Target, a GIY-YIG domain-containing protein from bacteria: MHYVYLLKSEKDGLLYIGYTNDLKRRFAEHNSGLSKATKPRAPFQLVYYEAYKSRADALFREKNLKRYSRSYQELKKRVKGSI

Starting design, an antibody Fv with its heavy and light variable domains: VH: EVQLQESGPSLVKPSQTLSLTCSVTGDSFTSDAWSWIRKFPGNKLEYMGYIDSGDNYFYHPSLKSRISITRDTSKNQYYLQLNSVTTEDTATYYCASMFKLVWGAGTTVTVSS VL: DIVLTQSPATLSVTPGDSVSLSCRASQSIEFLLHWYQQKSHESPRLLIKYADELDSGIPSRFSGSGSGTDFTLSINSVETEDFGMYFCQQVKSRFSTFGGGTKLEIK

Structure prediction before any mutation:
Amino acid sequence: MHYVYLLKSEKDGLLYIGYTNDLKRRFAEHNSGLSKATKPRAPFQLVYYEAYKSRADALFREKNLKRYSRSYQELKKRVKGSI
Amino acid sequence: EVQLQESGPSLVKPSQTLSLTCSVTGDSFTSDAWSWIRKFPGNKLEYMGYIDSGDNYFYHPSLKSRISITRDTSKNQYYLQLNSVTTEDTATYYCASMFKLVWGAGTTVTVSS
Amino acid sequence: DIVLTQSPATLSVTPGDSVSLSCRASQSIEFLLHWYQQKSHESPRLLIKYADELDSGIPSRFSGSGSGTDFTLSINSVETEDFGMYFCQQVKSRFSTFGGGTKLEIK
């Protein structure tokens, strides 16, 4: 399975959007400071994820969440209780 | 498929530097990080630190002034240096992969005069 | 530091008994906990990763459960090869820590 996920930084309270094919390991990597993009913001909570059978569908979703503020804001409304 | 083996001296005198080598064989280690862990007499485990393929590293705060973890990717080797050892550094030393969770066989190091 | 407290320190059982081993974290580690077995003169062997995922090749009599701060390793019908030490490890933070261990011994 292919995952698009949201992390919430315990340091700044802000979200991070990512893609992975190994969600549990990727979450542990972020918390261990092994991702340059998130290292200064660790540790994180895993607050949401979506699973896709198709890698291309997952990458398309990640791209749209990162590129288009409407897609991102619609997701944030839908998962308000988790963030 | 990943295998790890520690090597180095079994006896070190107080105030000397403990130097250990971890040799890694098998599949990819560029997608992992490599840890040093020690087990004291009495079965207490201590996570000493790690290094990844991008030279990001972390050291246990109590060891920070004495420890160095380095790598030589051309040899598939990772190294532990622990300076100014005392008898309290007597332990079995392991190297391990952080995400494959595979451990070496361990090497027992005694610090004694 | 995230402290892991394992209980009991020693558990004496007869082969065929079912047992539960506890690991408690001083703060939430979500599911970022691993369980290891270590027999005398051997390296630690991974049993359970991420609280409840049985590692490949581990017998199905082993299972893990819990999240947050309270975690359990269960062994259904202990076999003679299961006696030894059991450790939990948290990987929530880069400052990883281990529990003090539980010794599983024959009664």

H: marks the binder's heavy chain and L: its light chain; target residues are always called the target's. Numbering runs sequentially along each chain shown, not by an antibody scheme. Everything here, structures and binding outcomes alike, is computed, and nothing has been measured.

The site is mostly helical. The target's K24, R25, F27, A28 and E29 lie on helix, as do N31, S32, K36 and K39. G33 and L34 sit in a loop, and F44, Q45 and L46 form a strand edge. The surface therefore mixes greasy patches (F27, A28, L34, L46) with several positive charges.

In the starting model, the heavy chain covers the L34 side. H:F99 rests against the target's R25, A28, E29 and L34, while H:A33, H:Y50 and H:D52 touch L34. H:Y50 also hydrogen-bonds to the backbone of S32, and H:N56 to K39. The light chain covers the F27 side: L:F31 and L:L32 fill in around F27, L:D52 and L:E53 pair with K24, and L:K92 pairs with E10.

Each round tests its changes on the running best, which begins as the starting design.

### Round 1: H:G54D

The H:G54D variant's predicted grip on the target is no tighter or looser than before, and the running best stays. Position 54 is in CDR-H2. The glycine has no steady contact with the target, and neither does the aspartate. Nearby, H:A33 loses its contact with the target's L34. The likely reason for the flat result is that the new charge has no partner within reach.

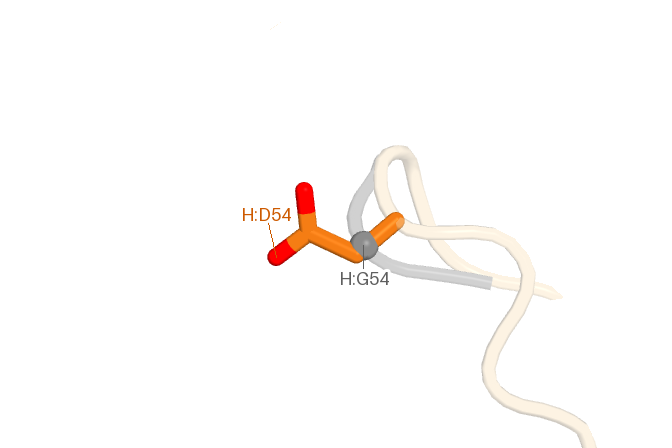
Close-up of H:G54D, old side chain in gray and new one in orange; no target residue is near enough to be drawn in blue. The close-ups each come from a single predicted structure, whose polar contacts are dashed; the description keeps to bonds found in a majority of the models.

### Round 2: H:S31W, L:F31Y and L:D52S

Looking at H:S31W, L:F31Y and L:D52S together, the predicted binding verdict is strongly unfavorable, so the running best stays. H:S31, in CDR-H1, only grazes the target's R25. L:F31, in CDR-L1, lies against K24, F27 and L46, and L:D52, in CDR-L2, forms a salt bridge with K24. The model finds no reliable placement for the variant, so its new contacts can't be read. Serine can't replace aspartate's charge opposite K24, which may contribute, but the three changes aren't separated.

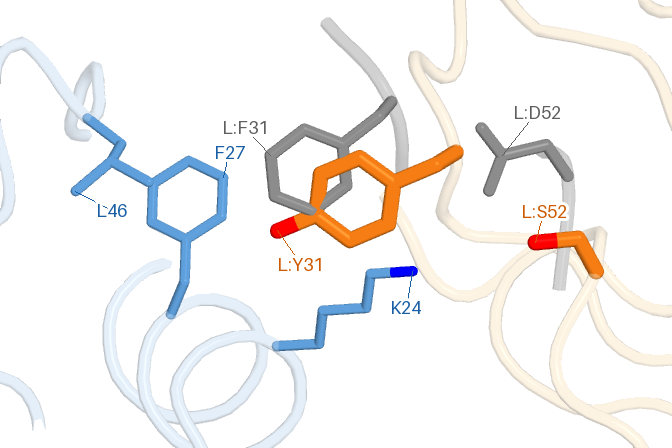
Close-up of L:F31Y and L:D52S beside the target's K24, F27 and L46.

### Round 3: H:M98N, H:F99H and L:F31Y

The variant with H:M98N, H:F99H and L:F31Y shows much poorer predicted binding, and the running best is kept. Two changes fall in CDR-H3: H:M98 brushes the target's S32 and L34, and H:F99 covers R25, A28, E29 and L34. L:F31 again sits over K24, F27 and L46. The variant's pose is too uncertain to show what replaces these contacts. One plausible factor is that all three new side chains are more polar, at a site where the old ones meet greasy residues.

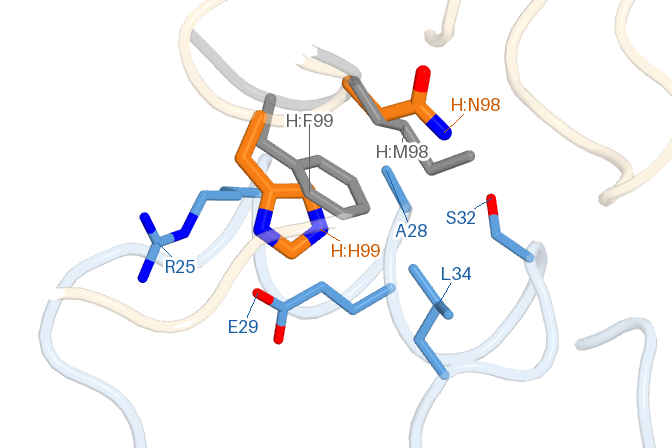
Close-up of H:M98N and H:F99H, laid onto the earlier design's pose, with the target's R25, A28, E29, S32 and L34.

### Round 4: L:F31Y, L:S93A and L:R94K

With L:F31Y, L:S93A and L:R94K, the variant's predicted grip on the target is far looser than before, and the running best stands. L:S93 and L:R94 are in CDR-L3. The serine lightly touches the target's N31; the arginine lies along S32, with its positive charge near that of K39. L:R94K keeps that charge, so charge alone doesn't explain the drop. No trustworthy pose emerges, and the contacts can't say which change matters most.

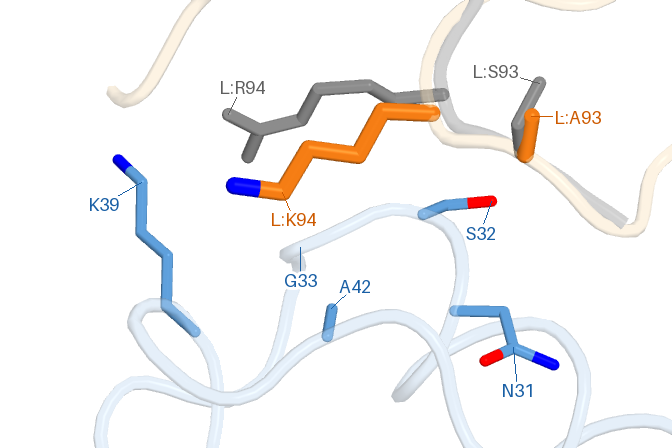
Close-up of L:S93A and L:R94K, laid onto the earlier design's pose, near the target's N31, S32, G33, K39 and A42.

### Round 5: H:N56H

Looking at H:N56H, the predicted binding verdict is neutral, and the running best doesn't move. H:N56, in CDR-H2, hydrogen-bonds to the target's K39. Histidine makes no steady contact there, and H:A33 loses its touch on L34 as well. Since these losses cost nothing overall, the asparagine's bond to K39 probably contributes little.

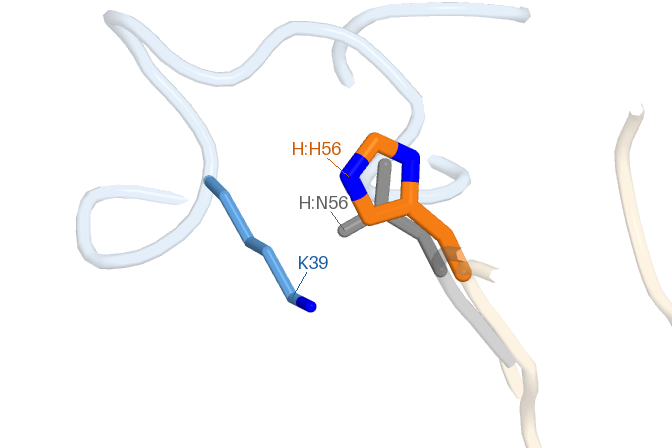
Close-up of H:N56H beside the target's K39.

### Round 6: L:L32I

The L:L32I variant shows much poorer predicted binding, so the running best stays. L:L32, in CDR-L1, nestles against the target's F27 and A28. Isoleucine is just as greasy and the same size, but it branches closer to the backbone. That difference in shape may matter here, though the model settles on no dependable pose, and the contacts don't confirm it.

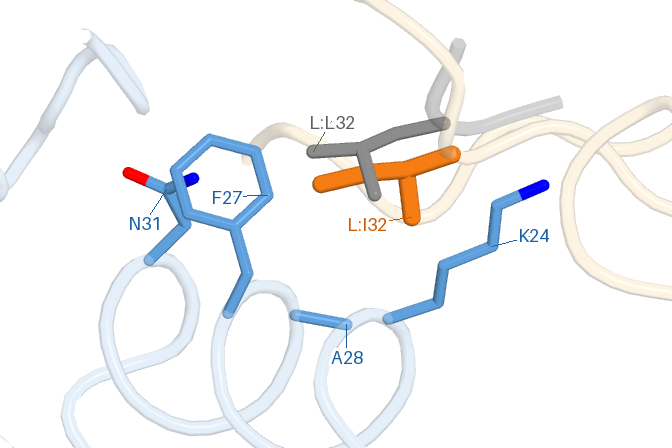
Close-up of L:L32I with the target's K24, F27, A28 and N31.

### Round 7: L:E30P, L:D52N and L:K92R

With L:E30P, L:D52N and L:K92R, the variant's predicted grip on the target is looser than before, and the running best is kept. In CDR-L1, L:E30 touches the target's F27 and Q45, and proline keeps only F27. In CDR-L2, L:D52 trades its salt bridge with K24 for a glancing touch. In CDR-L3, L:K92R keeps both the salt bridge with E10 and the hydrogen bond to the backbone of F44. The lost charge pairing at K24 is a likely contributor, though L:E30P could also be to blame.

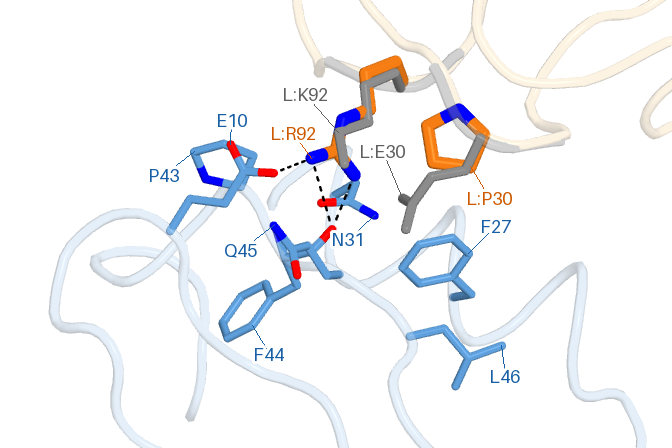
Close-up of L:E30P and L:K92R near the target's E10, F27, N31, P43, F44, Q45 and L46.

### Round 8: H:D52S

Looking at H:D52S, the predicted binding verdict is favorable, and this variant becomes the running best. H:D52, in CDR-H2, lies against the target's L34; the smaller serine just grazes it. Elsewhere, H:N56 gains a hydrogen bond to the backbone of G33, while L:E53 loses some packing on K24. A charged aspartate gets little from a greasy leucine, so removing it may be what helps.

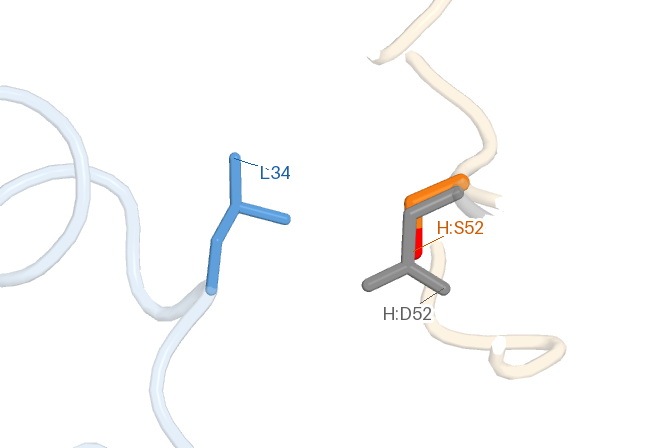
Close-up of H:D52S beside the target's L34.

### Round 9: H:N56D, L:E30Q and L:V91L

The variant with H:N56D, L:E30Q and L:V91L shows better predicted binding and becomes the running best. At H:56, asparagine's hydrogen bonds to the target's K39 and the backbone of G33 give way to a salt bridge between aspartate and K39. L:E30Q preserves the contacts with F27 and Q45 and the hydrogen bond to the backbone of L46. L:V91L, in CDR-L3, still only skims N31 and S32. A hydrogen bond from the backbone of H:S31 to R25 is lost. The new opposite-charge pair is a reasonable explanation, but the three changes aren't tested apart.

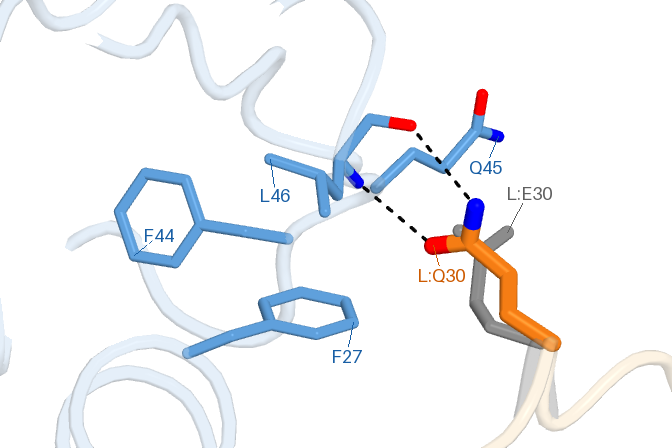
Close-up of L:E30Q with the target's F27, F44, Q45 and L46.

### Round 10: H:G54D

The H:G54D variant, now built on the newer background, has a predicted grip on the target no tighter or looser than before, so the running best stays. The glycine again touches nothing steadily, and the aspartate reaches only the fringe of the target's K36. The charges are opposite, but the contact is probably too slight to count.

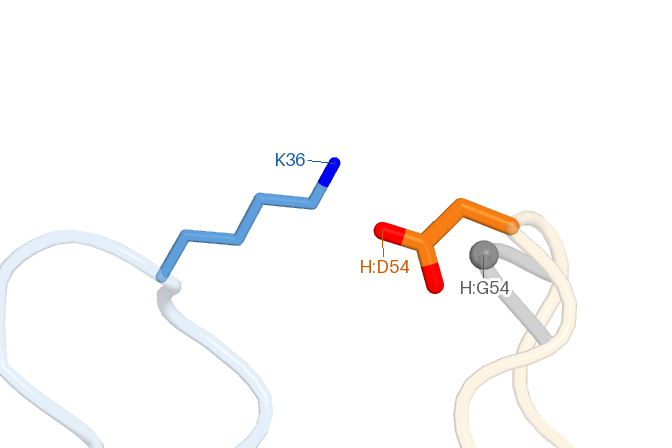
Close-up of H:G54D near the target's K36.

### Round 11: L:F31T

Looking at L:F31T, the predicted binding verdict is strongly unfavorable, and the running best stays. The phenylalanine covers the target's K24, F27 and L46; threonine holds none of them steadily. This is the only change, so the loss belongs to it. Threonine is smaller and has no aromatic ring, which likely leaves the greasy patch uncovered.

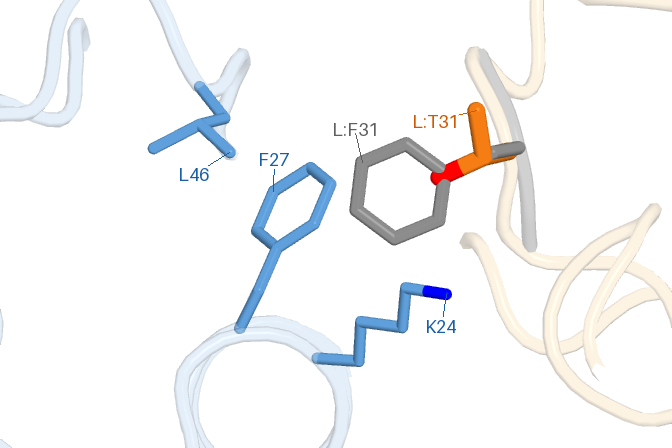
Close-up of L:F31T with the target's K24, F27 and L46.

### Round 12: H:D32W, L:F31E and L:Y50E

The variant with H:D32W, L:F31E and L:Y50E shows much poorer predicted binding, and the running best is kept. H:D32, in CDR-H1, grazes the target's R25. L:F31 covers K24, F27 and L46, and L:Y50, in CDR-L2, lies on K24. The variant has no well-defined pose. Two new acids might seem suited to K24, but a charge at L:31 is probably a poor match for F27 and L46.

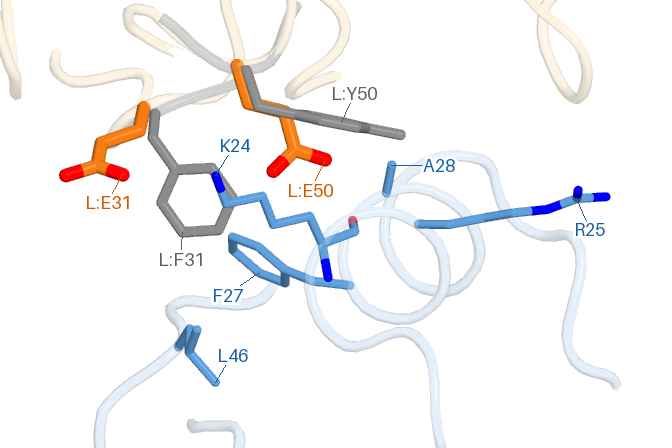
Close-up of L:F31E and L:Y50E, laid onto the earlier design's pose, with the target's K24, R25, F27, A28 and L46.

### Round 13: H:D32L, L:Q30M and L:E53R

With H:D32L, L:Q30M and L:E53R, the variant's predicted grip on the target is far looser than before, and the running best stands. H:L32 gains contact with the target's E29 and S35. L:M30 keeps F27 but loses Q45 and the hydrogen bond to the backbone of L46. L:R53 pairs with D22 in place of the old salt bridge with K24. Reversing the charge beside K24 is a likely cost, though its share can't be isolated.

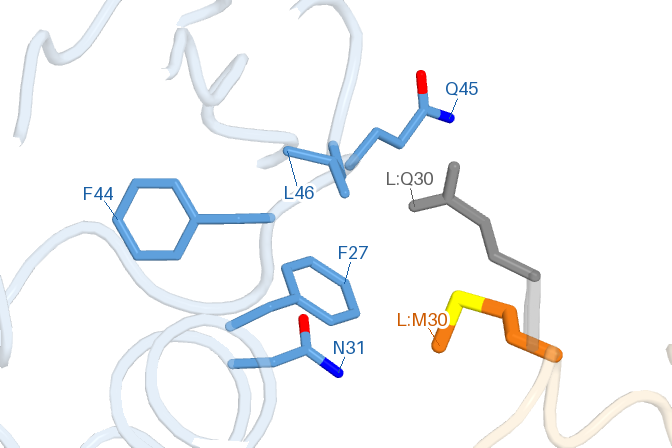
Close-up of L:Q30M near the target's F27, N31, F44, Q45 and L46.

### Round 14: H:D32N, H:M98R and H:F99T

Looking at H:D32N, H:M98R and H:F99T together, the predicted binding verdict is strongly unfavorable, and the running best stays. H:N32 swaps a light touch on the target's R25 for one on L34, and H:R98 gains a hydrogen bond to S32. H:T99 keeps L34 but gives up R25, A28 and E29. Losing the large aromatic side chain at H:99 probably outweighs the new bond, although the changes come as a set.

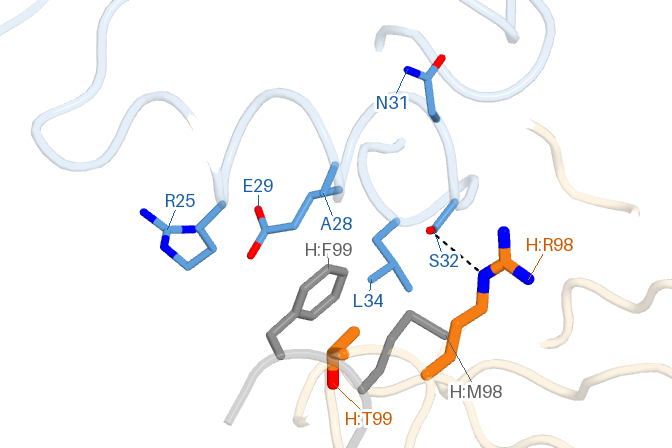
Close-up of H:M98R and H:F99T with the target's R25, A28, E29, N31, S32 and L34.

### Round 15: H:A33L, H:G54D and H:L101E

The variant with H:A33L, H:G54D and H:L101E shows better predicted binding and becomes the running best. H:L33, in CDR-H1, covers the target's S32 as well as L34, where alanine reaches L34 alone. H:D54 only brushes K36, and H:101, in CDR-H3, has no steady contact before or after. H:F99 also gains S32, and L:Y50 gains R25 and A28, while H:Y50 loses L34. The larger greasy side chain at H:33 is the likeliest source of the gain, but H:L101E isn't tested alone.

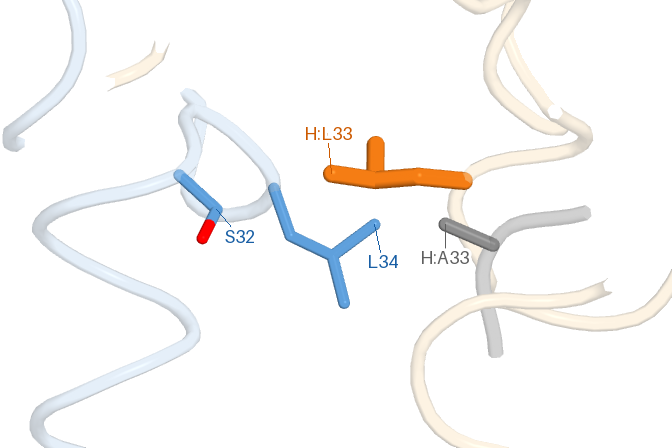
Close-up of H:A33L beside the target's S32 and L34.

### The overall best

The Round 15 variant is the overall best, with predicted binding far better than the starting design's. It carries H:A33L, H:D52S, H:G54D, H:N56D, H:L101E, L:E30Q and L:V91L.

Final design: VH: EVQLQESGPSLVKPSQTLSLTCSVTGDSFTSDLWSWIRKFPGNKLEYMGYISSDDDYFYHPSLKSRISITRDTSKNQYYLQLNSVTTEDTATYYCASMFKEVWGAGTTVTVSS VL: DIVLTQSPATLSVTPGDSVSLSCRASQSIQFLLHWYQQKSHESPRLLIKYADELDSGIPSRFSGSGSGTDFTLSINSVETEDFGMYFCQQLKSRFSTFGGGTKLEIK

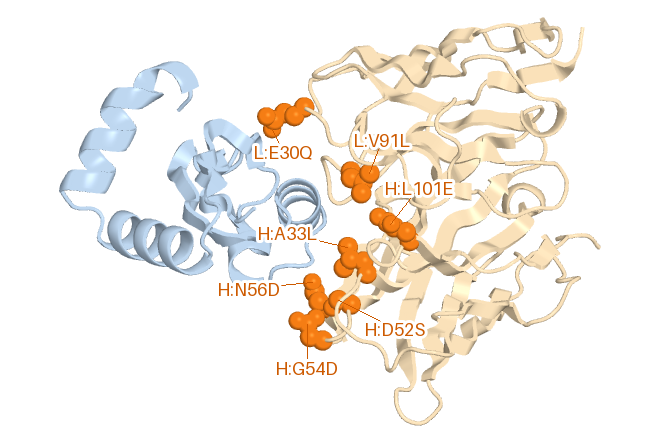
The whole final complex, target in pale blue and binder in pale orange, with the side chains that differ from the start as orange spheres.

### What this target wants from a binder

The predictions favor a greasy, well-shaped light-chain core around the target's F27. L:31 should stay phenylalanine: threonine alone is very costly, and tyrosine and glutamate appear only in groups that fail badly. L:32 should stay leucine, since even isoleucine is predicted to be much worse.

On the heavy chain, they favor a large aromatic at H:99, with the caution that histidine and threonine are tried only alongside other changes. Leucine at H:33 looks useful over S32 and L34, and small serine suits H:52 better than aspartate.

Charge should answer charge. Acids at L:52 and L:53 suit K24, and replacing them features only in losing groups. Aspartate at H:56 pairs with K39 in a winning group, whereas histidine there is neutral. A basic residue at L:92 suits E10, and arginine keeps the contacts lysine makes. At L:30, glutamine holds the strand edge, while proline and methionine each lose part of it in losing groups.

H:54 is tolerant, and aspartate there neither helps nor hurts by itself. What the predictions advise against is trimming or charging the greasy core, removing the acids near K24, and expecting one new polar contact to make up for a lost aromatic.